# Reading an antibody interface on an N-acetyltransferase

The starting design is an antibody Fv that lies across helices, strands and loops of an N-acetyltransferase from Eubacteriales. Every structure here is a computer model, and each outcome reflects a calculated rating of the interface rather than a measurement.

Target: MIRKLNENEINRVMKIWKEATIKAHDFIPEKYWIENYSIVKEEYIPKSETYVYLEESDIKGFISVINGEYIGALFIDVSCQGKGIGRKLIDYVRNIYNKLSLSVYKDNENAVNFYKKIGFQVKCEKIDKQTHKFEYIMVDKIL

Starting design: VH: QVQLQQSDAELVKPGASVKISCKASGYTYIEDKFHWAKQKPEQGLEWIGYITPALGITKYNEKFKGKATLTADKSSSTAYMQLNSLTSEDSAVYFCKRERDDHWGQGTTLTVSS VL: DIQMTQSPASLSVSVGETVTITCRASENLIEFLAWYQQKQGKSPQLLVYAASNLADGVPSRFSGSGSGTQYSLKINSLQSEDFGSYYCQHNFPHRYTFGGGTRLEIK

Computed backbone of the complex, before any changes:
Amino acid sequence: MIRKLNENEINRVMKIWKEATIKAHDFIPEKYWIENYSIVKEEYIPKSETYVYLEESDIKGFISVINGEYIGALFIDVSCQGKGIGRKLIDYVRNIYNKLSLSVYKDNENAVNFYKKIGFQVKCEKIDKQTHKFEYIMVDKIL
Amino acid sequence: QVQLQQSDAELVKPGASVKISCKASGYTYIEDKFHWAKQKPEQGLEWIGYITPALGITKYNEKFKGKATLTADKSSSTAYMQLNSLTSEDSAVYFCKRERDDHWGQGTTLTVSS
Amino acid sequence: DIQMTQSPASLSVSVGETVTITCRASENLIEFLAWYQQKQGKSPQLLVYAASNLADGVPSRFSGSGSGTQYSLKINSLQSEDFGSYYCQHNFPHRYTFGGGTRLEIK
């Protein structure tokens, strides 16, 4: 079941975000992500359209879309990864929005491979001067 | 090649407000952050805060909360900084910069004259 | 807030000399530190990002180094165009703090 996030569920989504983003980005110091926690919770999530995937009334993943065009977050509970939840969330927002793009760190090979497999294409590469890590800008092929 | 263009110098009276603009030419990414900094004559740089124009997300140096208000217009790729309750301590050059750029804008000189 | 102490505050040197400017932080920056150059009457421009990476077009006579709470900018064989002010900046997410600056003057 996929639906919009309710306000009282934000702490559950933030737990998924924190655990999943730190695990996925072992090439960036954990403190970087911890310093981002409050702004993600207080600004990014509330100003995004966020959809949650539920099993047995428990949130197992979420996707956030900014301005109807940009995937700002896609995270799956670390215990539930590899079960196709990410694709289900992408397919759900594909039915709502018609031009999707995202940024992903080049060294996050699992995420890069996931997005390529489901039809996103690398459009360009940029360096994140805070972390000195390269990022891909990717766009959905249906554009 | 993205360039930043800041609004012209301002001469204002104490107690007034002023709004300084910073316009980016070319493409703007949805997560672009526009930073502002203050530099008093022959002094160092102070970071004021940033805004993301697409989302309106702001962060401020605590020193400038209440003094500065950051806004943006996504459609014109323009960031704004309003300075309130001006005093002579606010006389400075104000710079803007997108986080991904190497250069700050040309600066906007604010003179608050008694 | 993170406190940033930059030294020296000013320095008089001759063309051809080597200069080291230091930046000390009140807590571990984990290399989230940039160096900027500002020539008189101009806006600042980036020299070094992530402690040790040169920005595009910056001459190799500039180098950044350091970790933890101490960072340095080194300028080998100074050129006449290198005189001006230099600033370190901590750029953690949401905590952006400039050092006090170093004025580099011709002797």

Numbering is sequential along each chain. Heavy-chain CDR-H1 rests against target I66 and Y70, while CDR-H2 covers target I39, E43 and Y44. The light chain spans the target's helical face around K31, Y32 and N36 and its strand and loop from I127 to H132. The baseline is the best design so far, initially this one.

## CDR-H1, CDR-H2 and the light-chain loops

Trial 1. What follows from heavy-chain I30→V + light-chain N53→F?

Result: Predicted affinity increases. The shorter valine keeps isoleucine's contacts with target I66 and Y70 but no longer reaches N67 or E69. Light-chain N53 only grazes target H132, whereas phenylalanine settles against it. That ring contact may help, though the substitutions are not tested separately. Both enter the baseline.

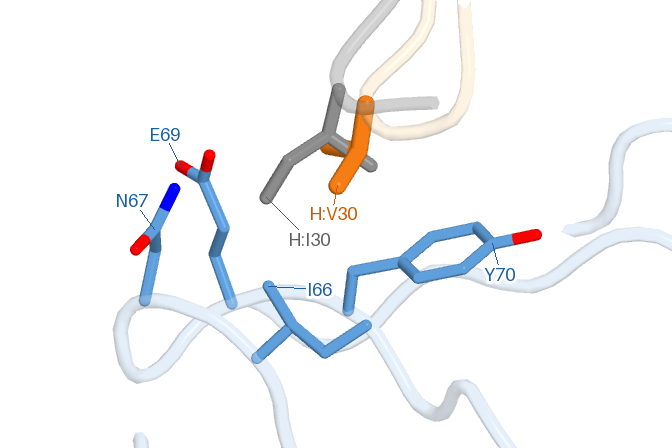
Heavy-chain I30→V beside target I66, N67, E69 and Y70, with the old side chain gray, the new one orange and target residues blue. Only one of the repeated predictions is pictured each time, with dashes for its possible hydrogen bonds; some don't hold up in repeat predictions, and the text doesn't count them.

Trial 2. How does the design fare with heavy-chain G56→Q + light-chain Y96→R?

Result: It is a far poorer predicted binder. Y96 in CDR-L3 hydrogen-bonds to target Q130, and G56 in CDR-H2 brushes target K47; neither replacement holds a steady contact. Heavy-chain V30 also leaves target I66. The lost hydrogen bond could be responsible, as could the loss of glycine's backbone freedom. The baseline stands.

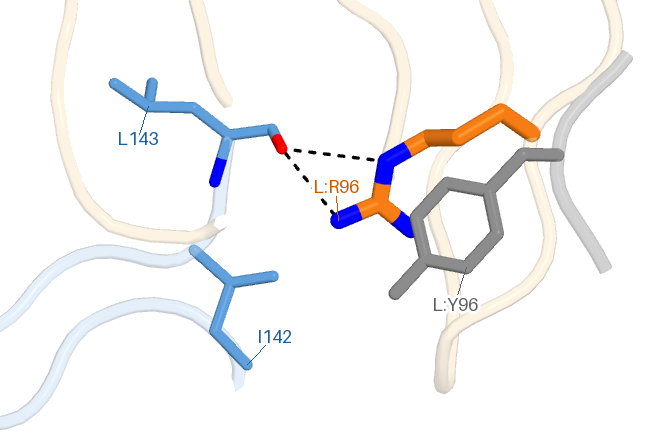
Light-chain Y96→R with target I142 and L143, the old binder laid onto the new pose.

Trial 3. What about heavy-chain L55→M + light-chain N91→R?

Result: Predicted affinity decreases sharply, and the variant cannot be placed reliably on the target. In the baseline, L55 nestles among target Y44, K47 and I66, and N91 makes a backbone hydrogen bond to target Q130. Methionine is more flexible than leucine and arginine much longer than asparagine, so either might disturb the fit, but there are no trustworthy new contacts to check. Neither is kept.

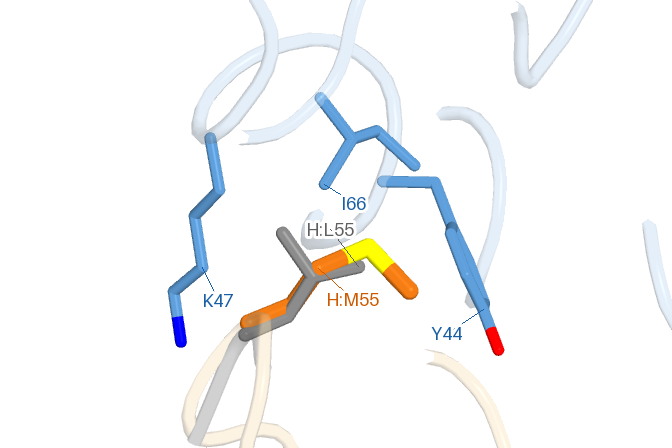
Heavy-chain L55→M near target Y44, K47 and I66, the variant laid onto the earlier design's pose.

Trial 4. Where does heavy-chain V30→A + E31→G lead?

Result: This pair makes a poorer predicted binder. V30 touches target I66 and Y70, and E31 also lies against Y70. Alanine and glycine make no lasting contact, which suggests that CDR-H1 needs enough side chain to reach this hydrophobic patch. The baseline is unchanged.

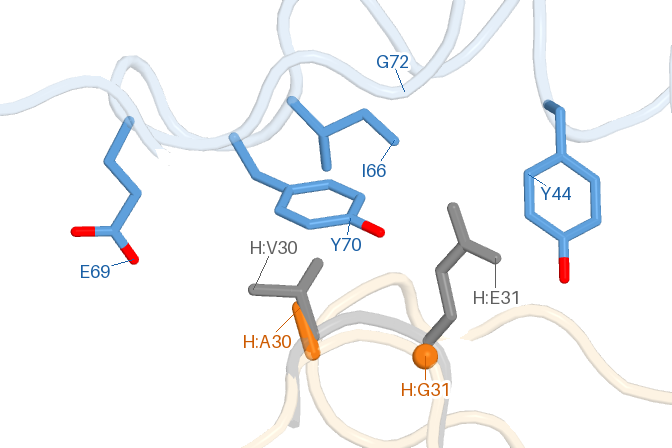
Heavy-chain V30→A + E31→G near target I66, E69 and Y70.

## CDR-H3

Trial 5. What does heavy-chain R100→D do?

Result: Predicted affinity increases. Arginine lies against target K126 and forms a salt bridge with target E135. Aspartate instead pairs with K126 and makes hydrogen bonds involving the backbone at target K129, although it sits near the like-charged D128. Elsewhere, light-chain R95 gains a salt bridge with target E35.

This substitution comes alone, so the gain belongs to it. A short acid probably suits the neighbouring lysines better than a long base does. D100 joins the baseline.

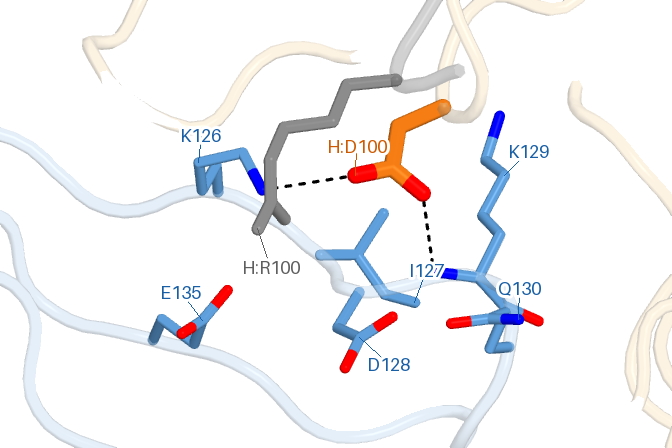
Heavy-chain R100→D among target K126, D128, K129 and E135.

## CDR-L1, CDR-L3 and the target's helical face

Trial 6. How does light-chain E31→K compare?

Result: Predicted affinity stays about the same. Neither residue at this CDR-L1 position engages the target steadily, which may be why reversing the charge matters so little. The salt bridge from light-chain R95 to target E35 disappears at no evident cost. The baseline keeps E31.

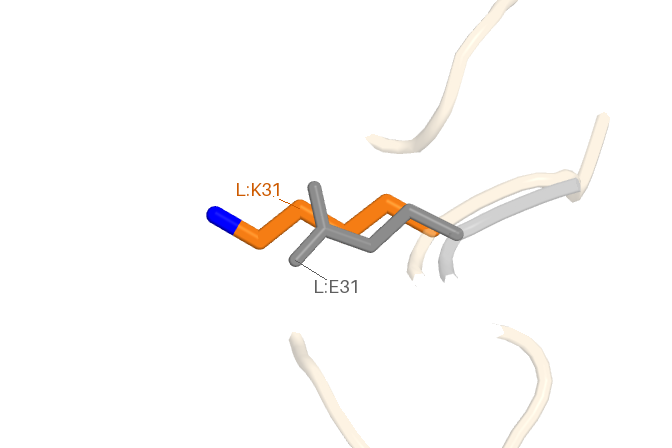
Light-chain E31→K, with no target residue close enough to draw.

Trial 7. What comes of light-chain I30→L + P93→V?

Result: The variant is a comparable predicted binder. Leucine retains isoleucine's contact with target K31 but loses P29. In CDR-L3, valine keeps proline's contacts with target Y32 and E35 and adds N36, while light-chain H94 loses its hydrogen bond to N36. Gains and losses may cancel, and the pair is not adopted.

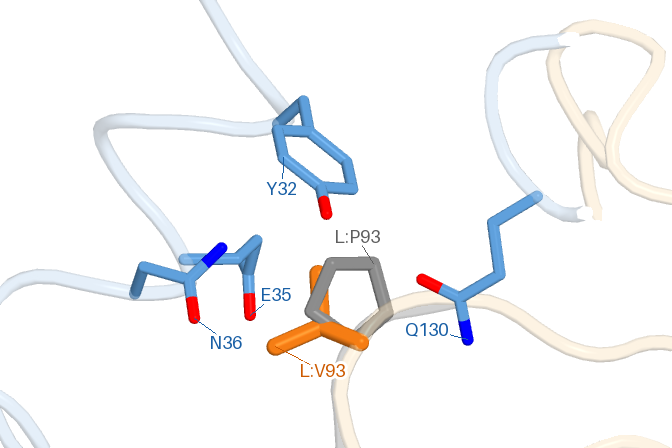
Light-chain P93→V beside target Y32, E35, N36 and Q130.

Trial 8. And light-chain F32→L + F92→Q?

Result: Little changes in predicted affinity. L32 covers target Y32, Q130 and T131, as phenylalanine does. Q92 exchanges phenylalanine's packing against target K31 and E35 for a hydrogen bond to K31. An aromatic ring appears dispensable at both positions when the replacements still meet the target. The baseline retains its phenylalanines.

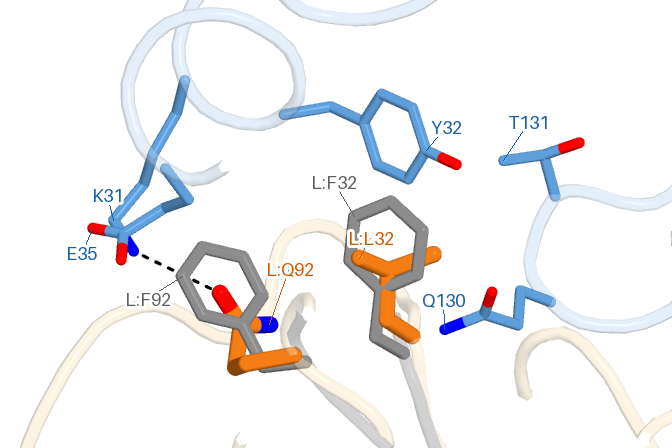
Light-chain F32→L + F92→Q with target K31, Y32, E35, Q130 and T131.

Trial 9. What happens with heavy-chain I57→V + light-chain H94→L?

Result: Predicted affinity holds roughly level. Valine reaches the same target residues as isoleucine: I39, E43 and Y44. Leucine stays against target I39 but cannot make histidine's hydrogen bond to N36. Preserving the hydrophobic contact seems sufficient here. Neither substitution is carried forward.

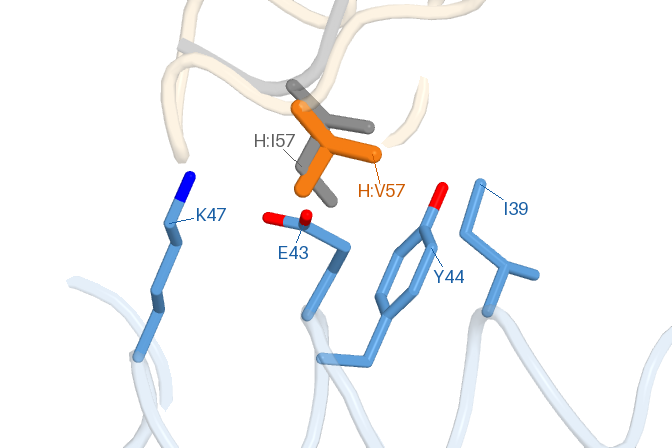
Heavy-chain I57→V against target I39, E43, Y44 and K47.

## The light-chain framework and CDR-H1

Trial 10. How does light-chain Y49→E + P93→Y turn out?

Result: A large decrease in predicted affinity follows. Framework residue Y49 lies across target I127, K129 and H132. Glutamate gains a salt bridge with K129 and a hydrogen bond to H132, but abandons I127. Y93 gives up proline's contacts with target Y32 and E35, instead hydrogen-bonding to S38 and touching I39. Either change could be costly, and the baseline stays.

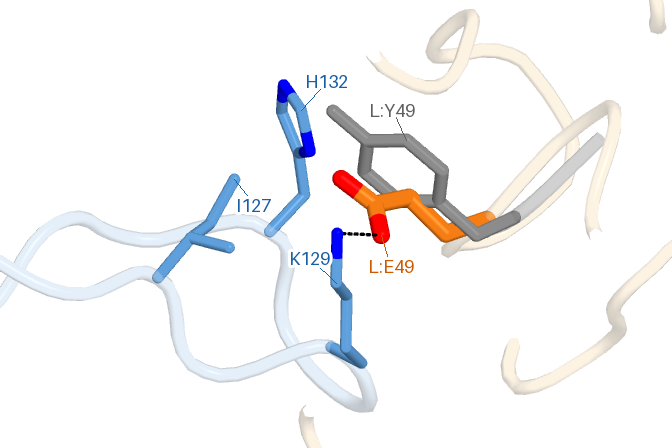
Light-chain Y49→E beside target I127, K129 and H132.

Trial 11. What is the effect of heavy-chain V30→L + light-chain Y49→E?

Result: This too is a much poorer predicted binder, and it is set aside. Leucine keeps valine's contact with target Y70 but loses I66. E49 again makes polar bonds to target K129 and H132 while leaving I127. Heavy-chain E99 and D100 also lose hydrogen bonds to target Q130 and the K129 backbone, respectively.

Y49→E is the common suspect in these large drops, although it is never tested alone. A salt bridge, which requires charged groups to shed water, may be poor compensation for a broad ring.

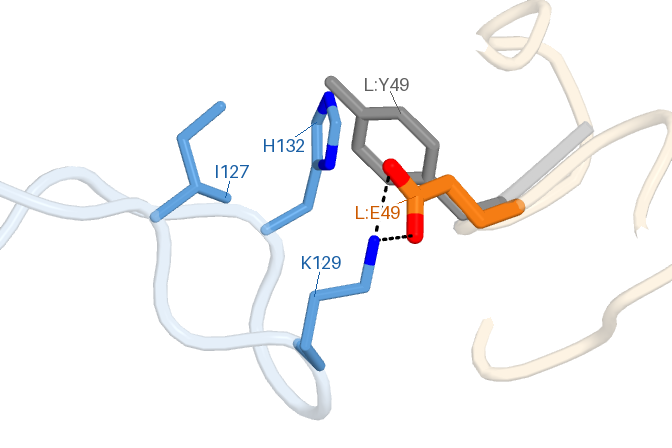
Light-chain Y49→E in this variant, with target I127, K129 and H132.

Trial 12. What do heavy-chain Y27→F + Y29→M bring?

Result: Predicted affinity is essentially unchanged. Position 27 has no steady target contact with either ring. Y29 touches target K126 and I137, whereas methionine keeps only I137, so that K126 contact seems to contribute little. Both tyrosines remain in the baseline.

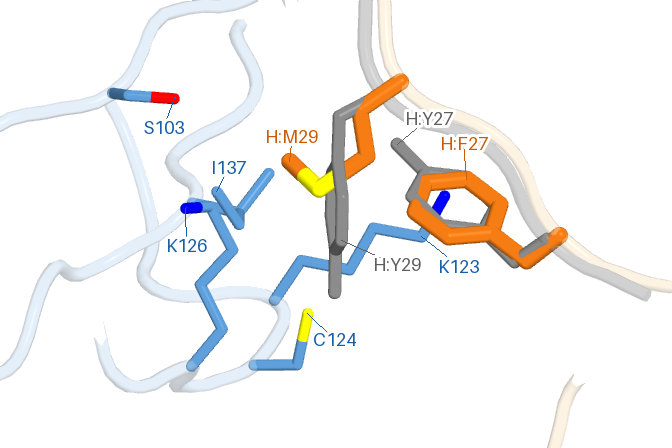
Heavy-chain Y27→F + Y29→M near target K123, K126 and I137.

## CDR-H2 and CDR-L3

Trial 13. How does heavy-chain T52→I + light-chain P93→V perform?

Result: The pair gives a better predicted binder and enters the baseline. Threonine scarcely reaches target Y44, while the larger, nonpolar isoleucine rests against it. V93 keeps proline's contacts with target Y32 and E35, adds N36, and forms a backbone hydrogen bond to Q130. Light-chain N91 and H94 lose their hydrogen bonds to target Q130 and N36, respectively.

Unlike proline, valine has a backbone NH to donate. However, P93→V brings no gain alongside light-chain I30→L in trial 7, so neither substitution can take sole credit.

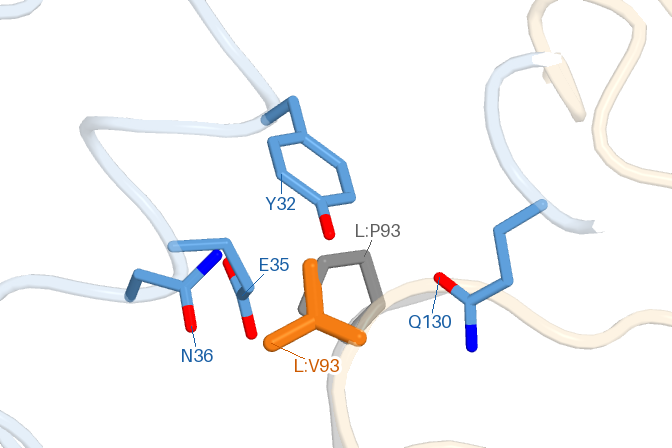
Light-chain P93→V among target Y32, E35, N36 and Q130.

Trial 14. What follows from heavy-chain I52→V?

Result: The two designs are similar predicted binders. Valine only skims target Y44, where isoleucine makes fuller contact, and light-chain F32 picks up target P29. Close packing on Y44 from this position is therefore unlikely to explain the preceding gain by itself. I52 stays.

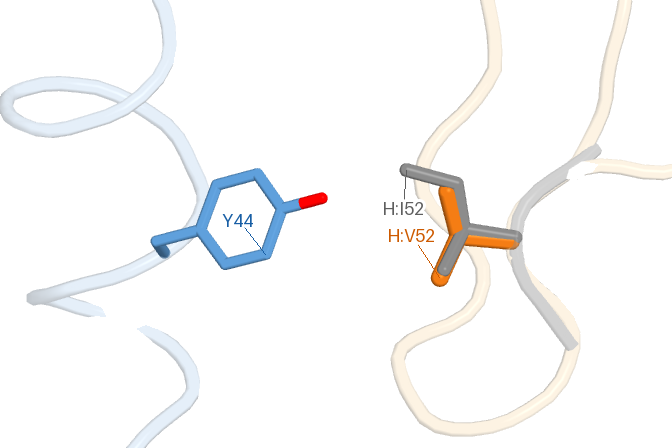
Heavy-chain I52→V beside target Y44.

## What this target wants

The best design comes from trial 13 and carries heavy-chain I30→V + T52→I + R100→D with light-chain N53→F + P93→V. It is a far better predicted binder than the start, and its interface is modelled with confidence.

Final design: VH: QVQLQQSDAELVKPGASVKISCKASGYTYVEDKFHWAKQKPEQGLEWIGYIIPALGITKYNEKFKGKATLTADKSSSTAYMQLNSLTSEDSAVYFCKREDDDHWGQGTTLTVSS VL: DIQMTQSPASLSVSVGETVTITCRASENLIEFLAWYQQKQGKSPQLLVYAASFLADGVPSRFSGSGSGTQYSLKINSLQSEDFGSYYCQHNFVHRYTFGGGTRLEIK

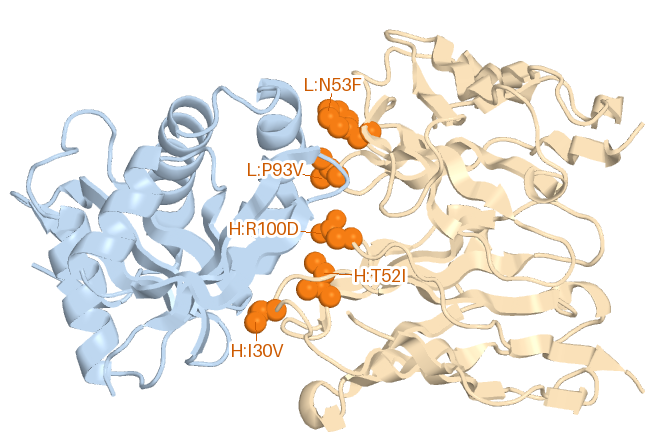
The whole final complex, with the target pale blue, the binder pale orange and side chains that differ from the start as orange spheres.

The predictions favor a short acid at heavy-chain 100, facing target K126 and K129; this is the only gain traced to a single substitution. They also favor hydrophobic cover from the heavy chain: V30 beside E31 at target Y70, isoleucine or valine at 52 and 57 around Y44, and L55 toward I66.

On the light chain, the favored arrangement has aromatic Y49 over target I127, K129 and H132, with F53 alongside H132. Compact V93 meets the helical face, and Y96 hydrogen-bonds to target Q130. Light-chain 30, 31, 32, 92 and 94 and heavy-chain 27 and 29 appear to tolerate the replacements tried.

The predictions disfavor trimming heavy-chain 30 and 31 together, glutamate at light-chain 49, and arginine at light-chain 91 or 96. These warnings come from paired substitutions, so their partners also deserve caution: heavy-chain L30, M55 and Q56, and light-chain Y93.